# Nanobody variants against a GIY-YIG nuclease family protein

A phenylalanine near the target's C-terminus sets an aromatic ring among the leucines and isoleucines of a site built from helices, strands and loops. The target is a GIY-YIG nuclease family protein from Gammaproteobacteria, and the binder is a 117-residue nanobody.

Target sequence: MGKNKKYSIYILECCDGSYYTGITSDLQHRVDVHNSAGKYCAQHTKSRRPVKLVFSISNIESGFLARSGEKYIKSLTRAKKEKLIANDENMINLLLKRIFNDDV

Starting nanobody: EVQLVESGGGLVQPGRSLTLSCAASGSISSKSLMGWYRQAPGKQRELVAAIVDSATIYADSVKGRFTISRDNAKNSIYLQMNSLRPEDTALYYCARGDSRRLGAHYWGQGTQVTVSS

Co-folded model of the target and the binder:
Amino acid sequence: MGKNKKYSIYILECCDGSYYTGITSDLQHRVDVHNSAGKYCAQHTKSRRPVKLVFSISNIESGFLARSGEKYIKSLTRAKKEKLIANDENMINLLLKRIFNDDV
Amino acid sequence: EVQLVESGGGLVQPGRSLTLSCAASGSISSKSLMGWYRQAPGKQRELVAAIVDSATIYADSVKGRFTISRDNAKNSIYLQMNSLRPEDTALYYCARGDSRRLGAHYWGQGTQVTVSS
Repeated sequence: MGKNKKYSIYILECCDGSYYTGITSDLQHRVDVHNSAGKYCAQHTKSRRPVKLVFSISNIESGFLARSGEKYIKSLTRAKKEKLIANDENMINLLLKRIFNDDV
Repeated sequence: EVQLVESGGGLVQPGRSLTLSCAASGSISSKSLMGWYRQAPGKQRELVAAIVDSATIYADSVKGRFTISRDNAKNSIYLQMNSLRPEDTALYYCARGDSRRLGAHYWGQGTQVTVSS
């Protein structure tokens, strides 16, 4: 039933210009963890701090859909990720169709 | 045929609020991409907020100030705009994604929002 639990998919920009994609149910806390290099910090971001949140989708009610969207974003070229970060109309439409199995 | 009709625009002072409404004729699936875009004079049209199901995306410039919502029973989406700034002045368009064509949107005629003293 996952009631009240909402997920975000996010992209971080690392200090070396690389991108990291993840999902979380608490976006602000997760960004803080990445910057703290603590126990739960991802290996990629640990050595590339500070990181900056550059893209997110929030209020996703299904962890399955969030993981699916995360996987899709991870498969994108850098150029396509940069279009997402810029909120490009075509790229946003592609992403949301992929996540929600566009049936319209 | 689907028509999108925006309303709620106007002239307001900085710091005030407005709510934009967009009514769609015809049925709208909760899985349809809907959103608000804006175009200021001399600038390219930009995304303000989008919603599909309950999931939302906001432009960085409006995060924390604007809220998009959907009422499926009324075939409508709304944009609550708080703490308005002169930089928010623009023609605001309601848009719906085209399920048949990548990157296409259906657009309303727009509603003007002007934020000035």

All structures and binding effects here are computed, not measured. Numbering runs sequentially along each chain, with no antibody scheme. Each candidate mutates the working design, meaning the best nanobody so far.

## 1. L33R

Binder Leu33, in CDR1, rests against target Asn93 and Leu96. Following L33R, predicted binding is greatly enhanced. Arg33 keeps target Leu96 and trades Asn93 for Lys97, which also gains a backbone hydrogen bond from binder Ser99. The longer side chain probably helps by reaching further along the helix. This becomes the working design.

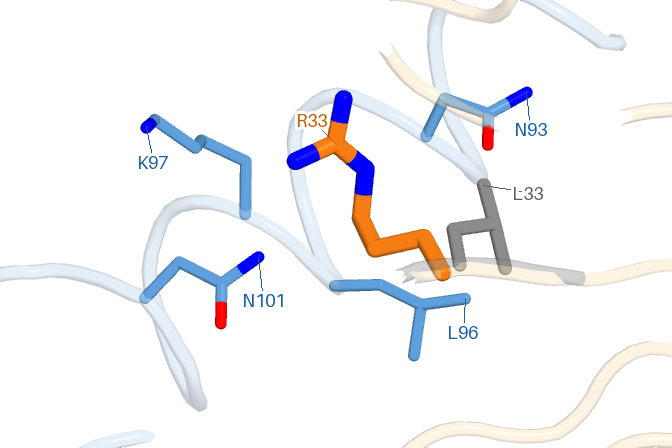
L33R, with the old side chain gray, the new one orange, and target Asn93, Leu96 and Lys97 blue. Throughout, dashed lines are the polar contacts of just the one model drawn; the text follows the consensus of the predictions, so the two can differ.

## 2. K31F+T56P

Binder Lys31, in CDR1, grazes target Phe100 and Asn101, while Thr56, in CDR2, hydrogen-bonds backbone to backbone with target Ser58. Under K31F+T56P, the interface is expected to become much weaker. No reliable pose emerges. Proline lacks an amide hydrogen and may disrupt the backbone pairing, though either mutation could be responsible.

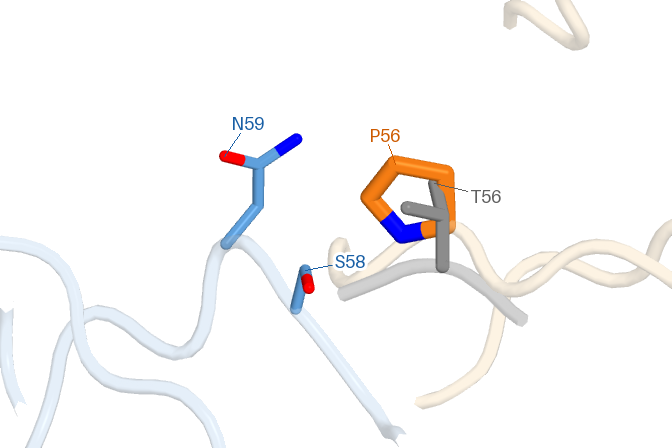
T56P overlaid on the earlier pose, beside target Ser58 and Asn59.

## 3. K31I+I57D+S99F

Binder Lys31 changes along with Ile57, which nestles among target Phe55, Ile57, Ile92 and Leu96, and CDR3's Ser99, whose backbone bonds to target Lys97. These mutations put predicted binding far below the working design's. The complex cannot be modelled with confidence, plausibly because aspartate brings a charge into a hydrophobic patch.

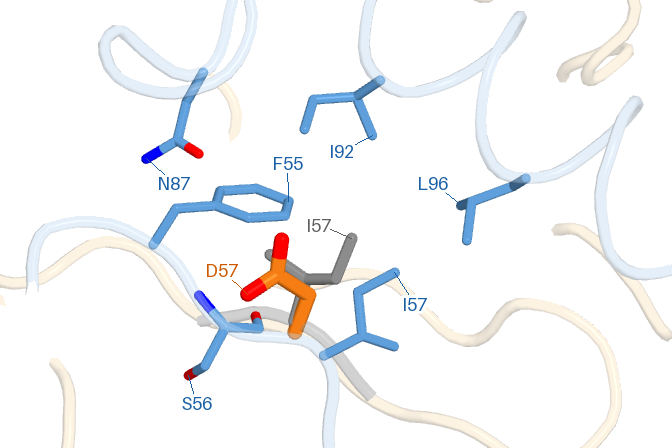
I57D on the earlier pose, among target Phe55, Ile57, Ile92 and Leu96.

## 4. T56S+S99Q

Binder Thr56 and Ser99 use their backbones to bond with target Ser58 and Lys97, respectively. Following T56S+S99Q, computed binding is reduced. Both hydrogen bonds survive, so the contacts leave the loss unexplained.

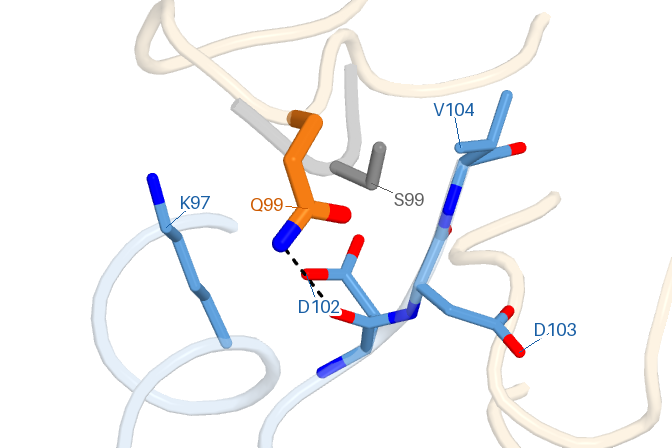
S99Q near target Lys97, Asp102, Asp103 and Val104.

## 5. K31L+T56H+L102W

Binder Lys31 skims target Phe100, Thr56 pairs with target Ser58, and CDR3's Leu102 leans on target Leu94. With all three replaced, the interface is predicted to weaken sharply. The nanobody finds no dependable placement. Tryptophan may crowd the helix, but its effect is not isolated.

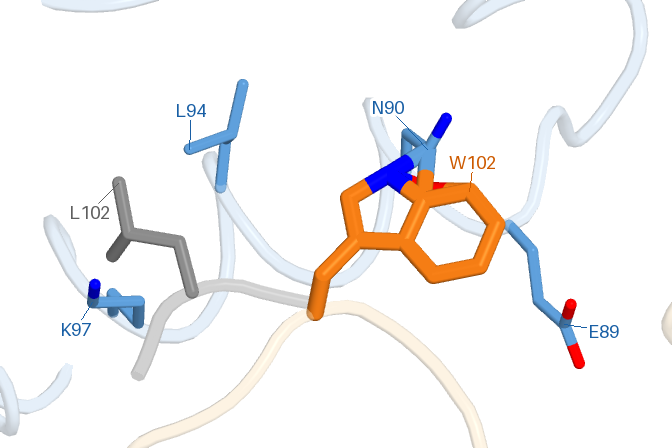
L102W near target Asn90, Leu94 and Lys97.

## 6. K31D+A55R+T56V

Binder Ala55, in CDR2, tucks against target Ile60 and Phe100, and changes here with the peripheral Lys31 and the strand-pairing Thr56. Modelled binding is far down against the working design. No convincing pose results, perhaps because arginine is too large for the space alanine fills.

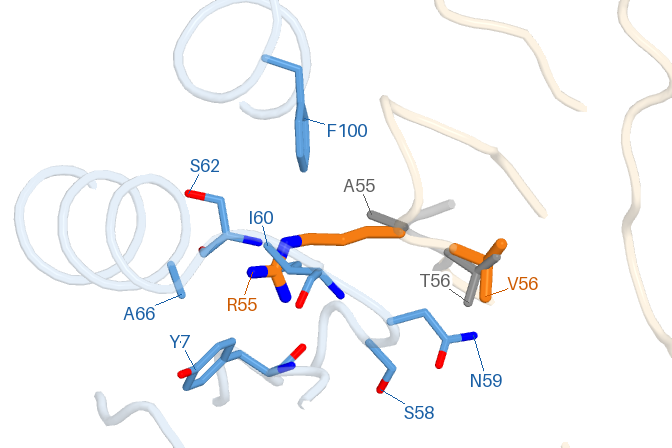
A55R and T56V on the earlier pose, near target Ser58, Ile60 and Phe100.

## 7. R33D+S54V+G103S

Binder Arg33 lies along target Leu96 and Lys97. In CDR2, Ser54 bonds to the backbone of target Asn59 and touches Glu61, while CDR3's Gly103 brushes target Asn90 and Asn93. Following these mutations, predicted binding is greatly reduced. The pose is uncertain, but losing arginine's reach and serine's hydroxyl could both contribute.

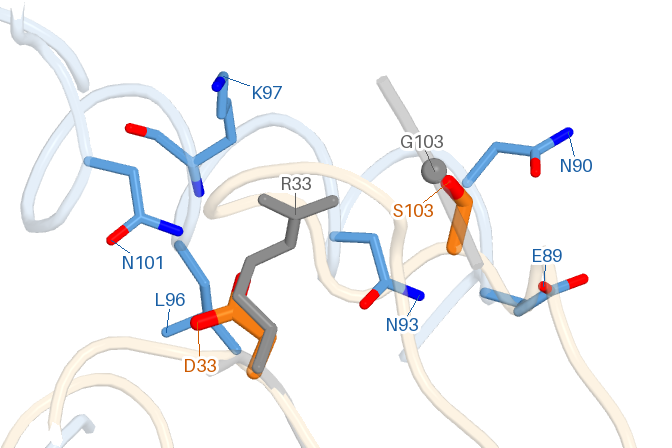
R33D and G103S on the earlier pose, near target Asn90, Asn93, Leu96 and Lys97.

## 8. R33M

Binder Arg33, against target Leu96 and Lys97, now changes alone. Under R33M, the interface is expected to become weaker. Met33 holds target Leu96 but loses Lys97. Framework Tyr37 also loses a hydrogen bond to target Asn93, and binder Ser54 leaves target Glu61. A new backbone bond from binder Ala104 to target Glu89 apparently does not compensate.

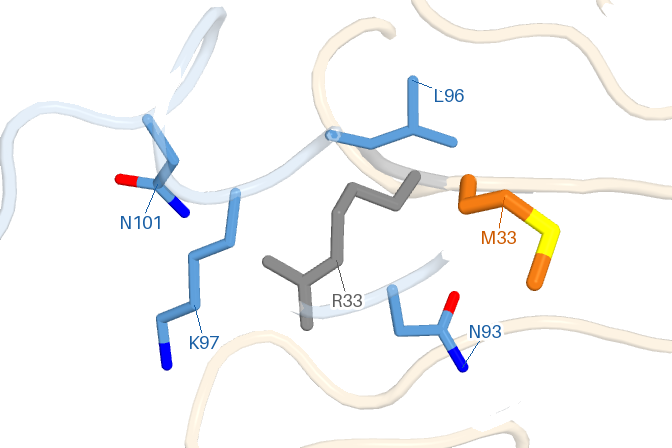
R33M beside target Asn93, Leu96 and Lys97.

## 9. R33K+A55P+I57V

Binder Arg33 meets target Leu96 and Lys97, Ala55 meets target Ile60 and Phe100, and Ile57 covers the patch around target Ile92. This combination sends predicted binding far below the working design's. No trustworthy complex forms. Proline may distort CDR2, although the two conservative mutations could also cost packing.

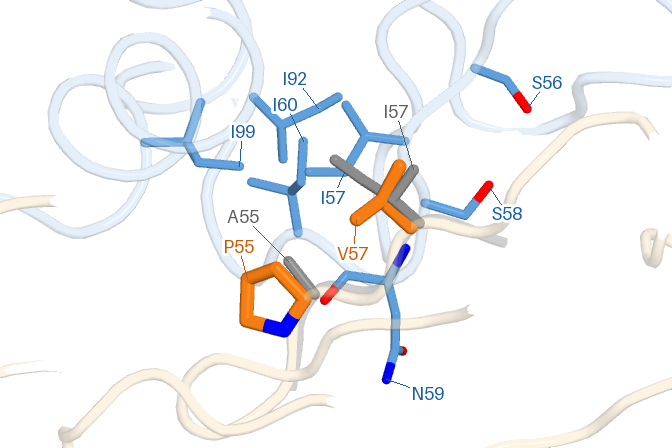
I57V and A55P near target Ile57, Ser58, Ile60 and Ile92.

## 10. S54N+A55V

Binder Ser54 and Ala55 together contact target Asn59, Ile60, Glu61 and Phe100. Following S54N+A55V, computed binding is severely reduced. The pose is unresolved. Even valine may be too bulky at binder position 55, though asparagine's share is unknown.

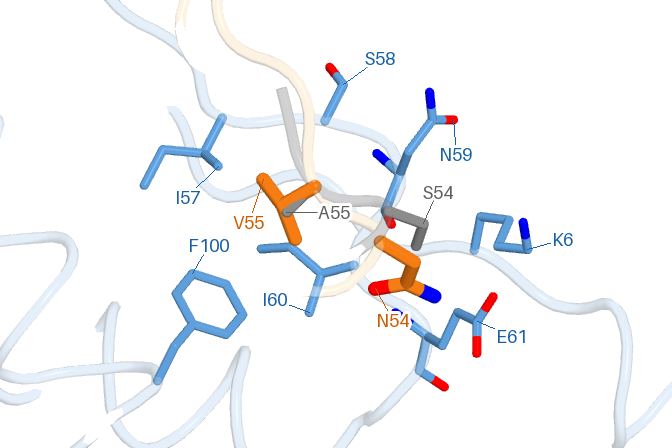
A55V and S54N on the earlier pose, near target Asn59, Ile60, Glu61 and Phe100.

## 11. T56Y+S99D

Binder Thr56 and Ser99 make backbone bonds to target Ser58 and Lys97. Under T56Y+S99D, the interface is predicted to weaken. Both bonds persist, Tyr56 lies against target Ser58 and Asn59, and binder Ser54 gains a backbone bond to that asparagine. The cost may come from binder Tyr37 losing its bond to target Asn93, or from placing aspartate near the target's acidic tail.

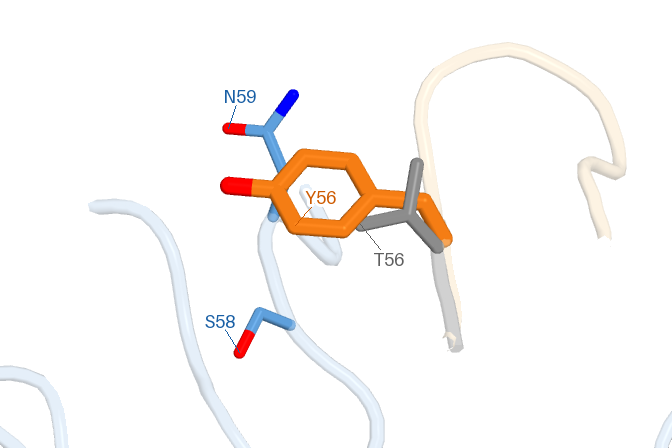
T56Y beside target Ser58 and Asn59.

## 12. R33Y+A55G+L102I

Binder Arg33 touches target Leu96 and Lys97, Ala55 touches target Ile60 and Phe100, and Leu102 touches target Leu94. With these mutations, modelled binding is far down on the working design. No clear binding mode remains, possibly because packing is disturbed in all three CDRs at once.

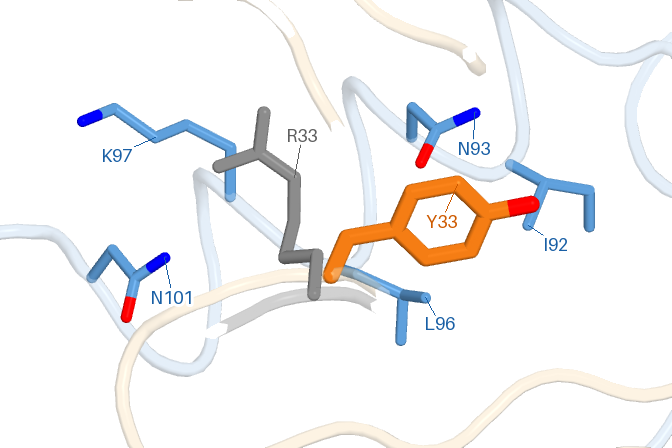
R33Y on the earlier pose, near target Asn93, Leu96 and Lys97.

## 13. K31G

Binder Lys31 makes only glancing contact with target Phe100 and Asn101. Following K31G, predicted binding is greatly reduced. Gly31 has no lasting contact. Binder Thr56 gains a hydrogen bond to target Asn59, but Arg33 loses target Lys97 and Tyr37 loses its bond to target Asn93. Glycine may loosen CDR1 and so displace residues that touch the target more closely.

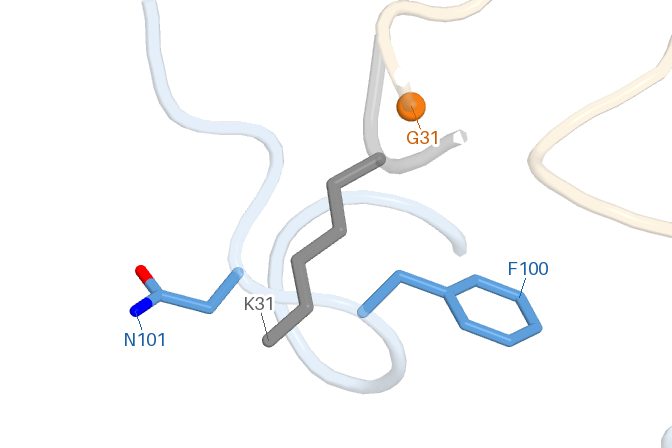
K31G near target Phe100 and Asn101.

## 14. S54H+A55F

Binder Ser54 and Ala55 sit against the target loop from Asn59 to Glu61, with the alanine also on target Phe100. Under S54H+A55F, the interface is expected to become much weaker. There is no credible pose, and two rings probably overfill this close approach.

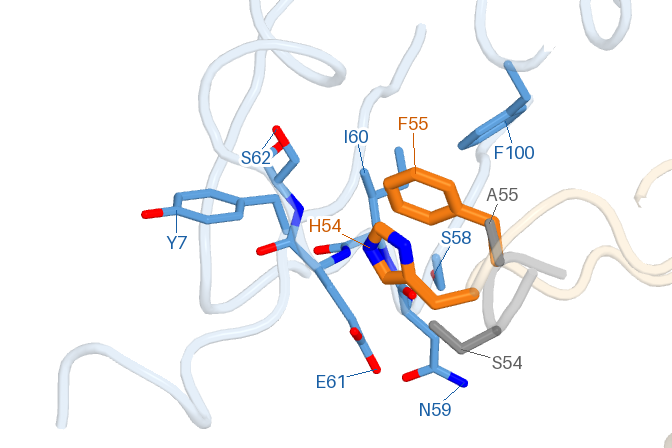
A55F and S54H on the earlier pose, near target Asn59, Ile60, Glu61 and Phe100.

## 15. R33D+I57T

Binder Arg33 contacts target Leu96 and Lys97, and binder Ile57 fills the patch around target Phe55 and Ile92. The pair leaves predicted binding far below the working design's. Placement is unreliable. Both replacements are smaller and offer less hydrocarbon surface, which likely costs packing.

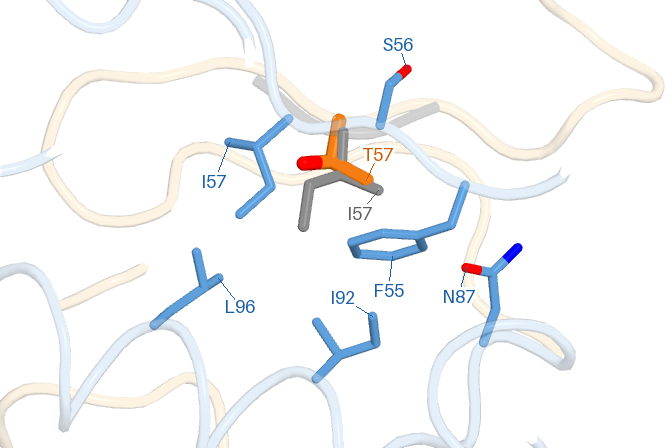
I57T on the earlier pose, among target Phe55, Ile57, Ile92 and Leu96.

## 16. D53R+T56S

Binder Asp53, in CDR2, lies close to the equally negative target Glu61, and Thr56 pairs with target Ser58. Following D53R+T56S, computed binding is enhanced. Arg53 lies against target Leu65 and Phe100 and hydrogen-bonds to the latter's backbone, while binder Ser56 preserves the pairing.

Other contacts shift: binder Lys31 reaches target Asp103, Arg33 moves from target Lys97 to Asn93, and binder Ile57 loses target Ile57. Relief of charge repulsion and the new arginine contacts are plausible causes of the gain, though D53R is not tested alone. Both mutations enter the working design.

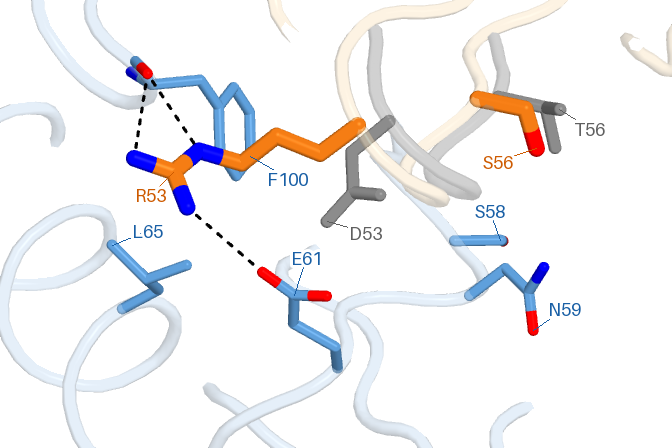
T56S and D53R near target Ser58, Glu61, Leu65 and Phe100.

## 17. R33I+S54Q+I57H

Binder Arg33 now bonds to target Asn93, touches Leu96 and forms a salt bridge with Asp102. Binder Ser54 bonds to target Asn59, and Ile57 rests on target Phe55 and Ile92. Under these mutations, the interface is predicted to become stronger.

Ile33 gives up the salt bridge but fits against target Leu96, Lys97 and Asp102. Gln54 keeps a backbone bond to target Asn59 and reaches Glu61. His57 retains the packing and adds hydrogen bonds to target Asn87 and the backbone of target Ser56, suggesting that its ring suits a hydrophobic patch with a polar rim. Binder Ser29 loses a bond to target Asp103, and Arg53 its packing on target Phe100. All three mutations are carried forward, with the credit shared.

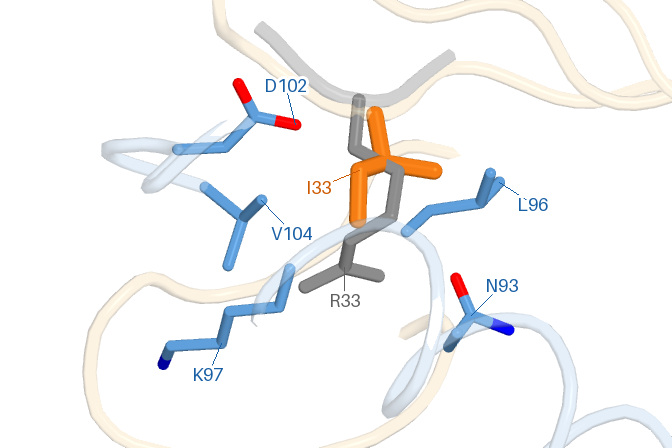
R33I beside target Leu96, Lys97 and Asp102.

## 18. S32M+S56Y+S99M

Binder Ser32, in CDR1, grazes target Asp102 and Asp103. Binder Ser56 pairs with target Ser58, and Ser99 bonds to target Lys97 and touches Val104. These mutations leave predicted binding about level with the working design, which is retained. Met32 finds no stable partner, and both backbone bonds persist. Tyr56 adds packing on target Ser58 and Asn59, perhaps offset by Met99 losing target Val104.

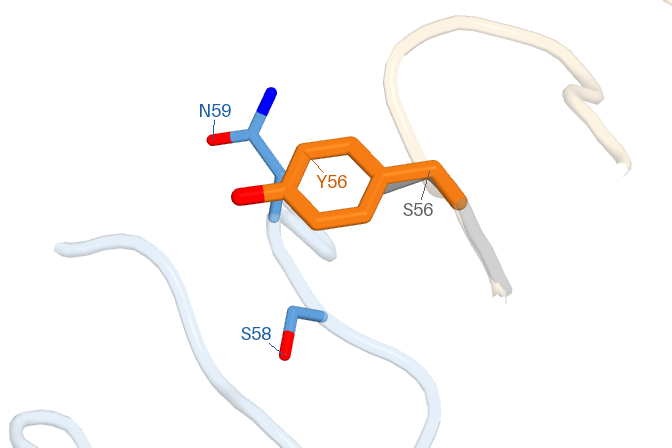
S56Y beside target Ser58 and Asn59.

## 19. G97M+S99I

Binder Gly97, in CDR3, has no consistent contact, while Ser99 engages target Lys97 and Val104. Following G97M+S99I, computed binding is essentially unaltered. Met97 meets target Asn93, and Ile99 leans on target Lys97 without the hydrogen bond or the Val104 contact. Gains and losses seem to cancel, and neither mutation is kept.

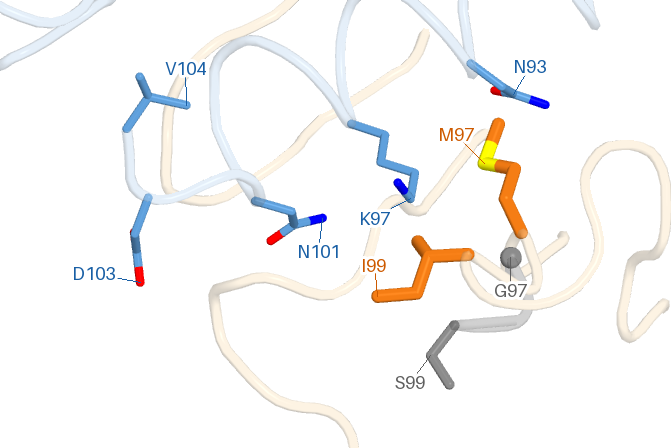
S99I and G97M near target Asn93, Lys97 and Val104.

## The resulting design and the target's preferences

Candidate 17 ranks best overall, with predicted binding far above the start, from which it differs by L33I+D53R+S54Q+T56S+I57H.

Final sequence: EVQLVESGGGLVQPGRSLTLSCAASGSISSKSIMGWYRQAPGKQRELVAAIVRQASHYADSVKGRFTISRDNAKNSIYLQMNSLRPEDTALYYCARGDSRRLGAHYWGQGTQVTVSS

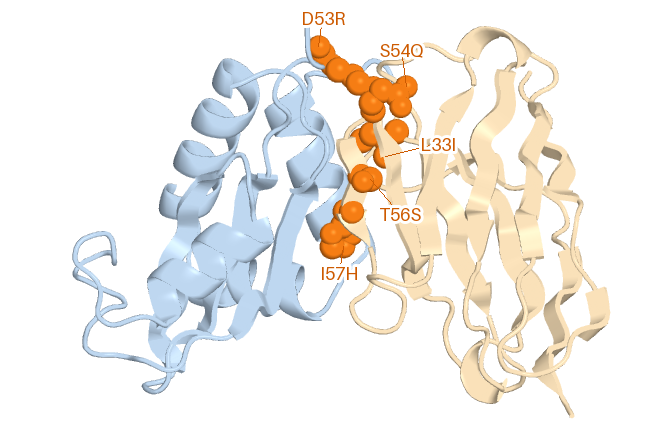
The final complex, with the target pale blue, the binder pale orange and the side chains that differ from the start as orange spheres.

The predictions favor a CDR2 fitted closely to the target's strand and Phe100. In the best combination, binder position 53 carries arginine in place of an acid near target Glu61, and position 54 carries glutamine. Position 55 stays alanine, since every replacement fares far worse, although always alongside other mutations. Position 56 needs a backbone able to pair with target Ser58, and histidine at 57 offers both packing and hydrogen bonds.

Along the target's helix, the favored residues at binder position 33, arginine or isoleucine depending on context, cover target Leu96 and can reach Lys97 or Asp102. Binder Lys31 is worth keeping despite its light contact, as is Leu102 against target Leu94, and no candidate replacing Ser99 shows a gain. Framework Tyr37, Arg45, Leu47 and Lys63, never varied, complete the interface at target Asn93, Glu89, Asn87 and Ser56, respectively.

The predictions most directly disfavor glycine at binder position 31 and methionine in place of Arg33. On the less certain evidence of combined mutations, they also argue against proline in CDR2, bulk at 55, and aspartate at 33 or 57.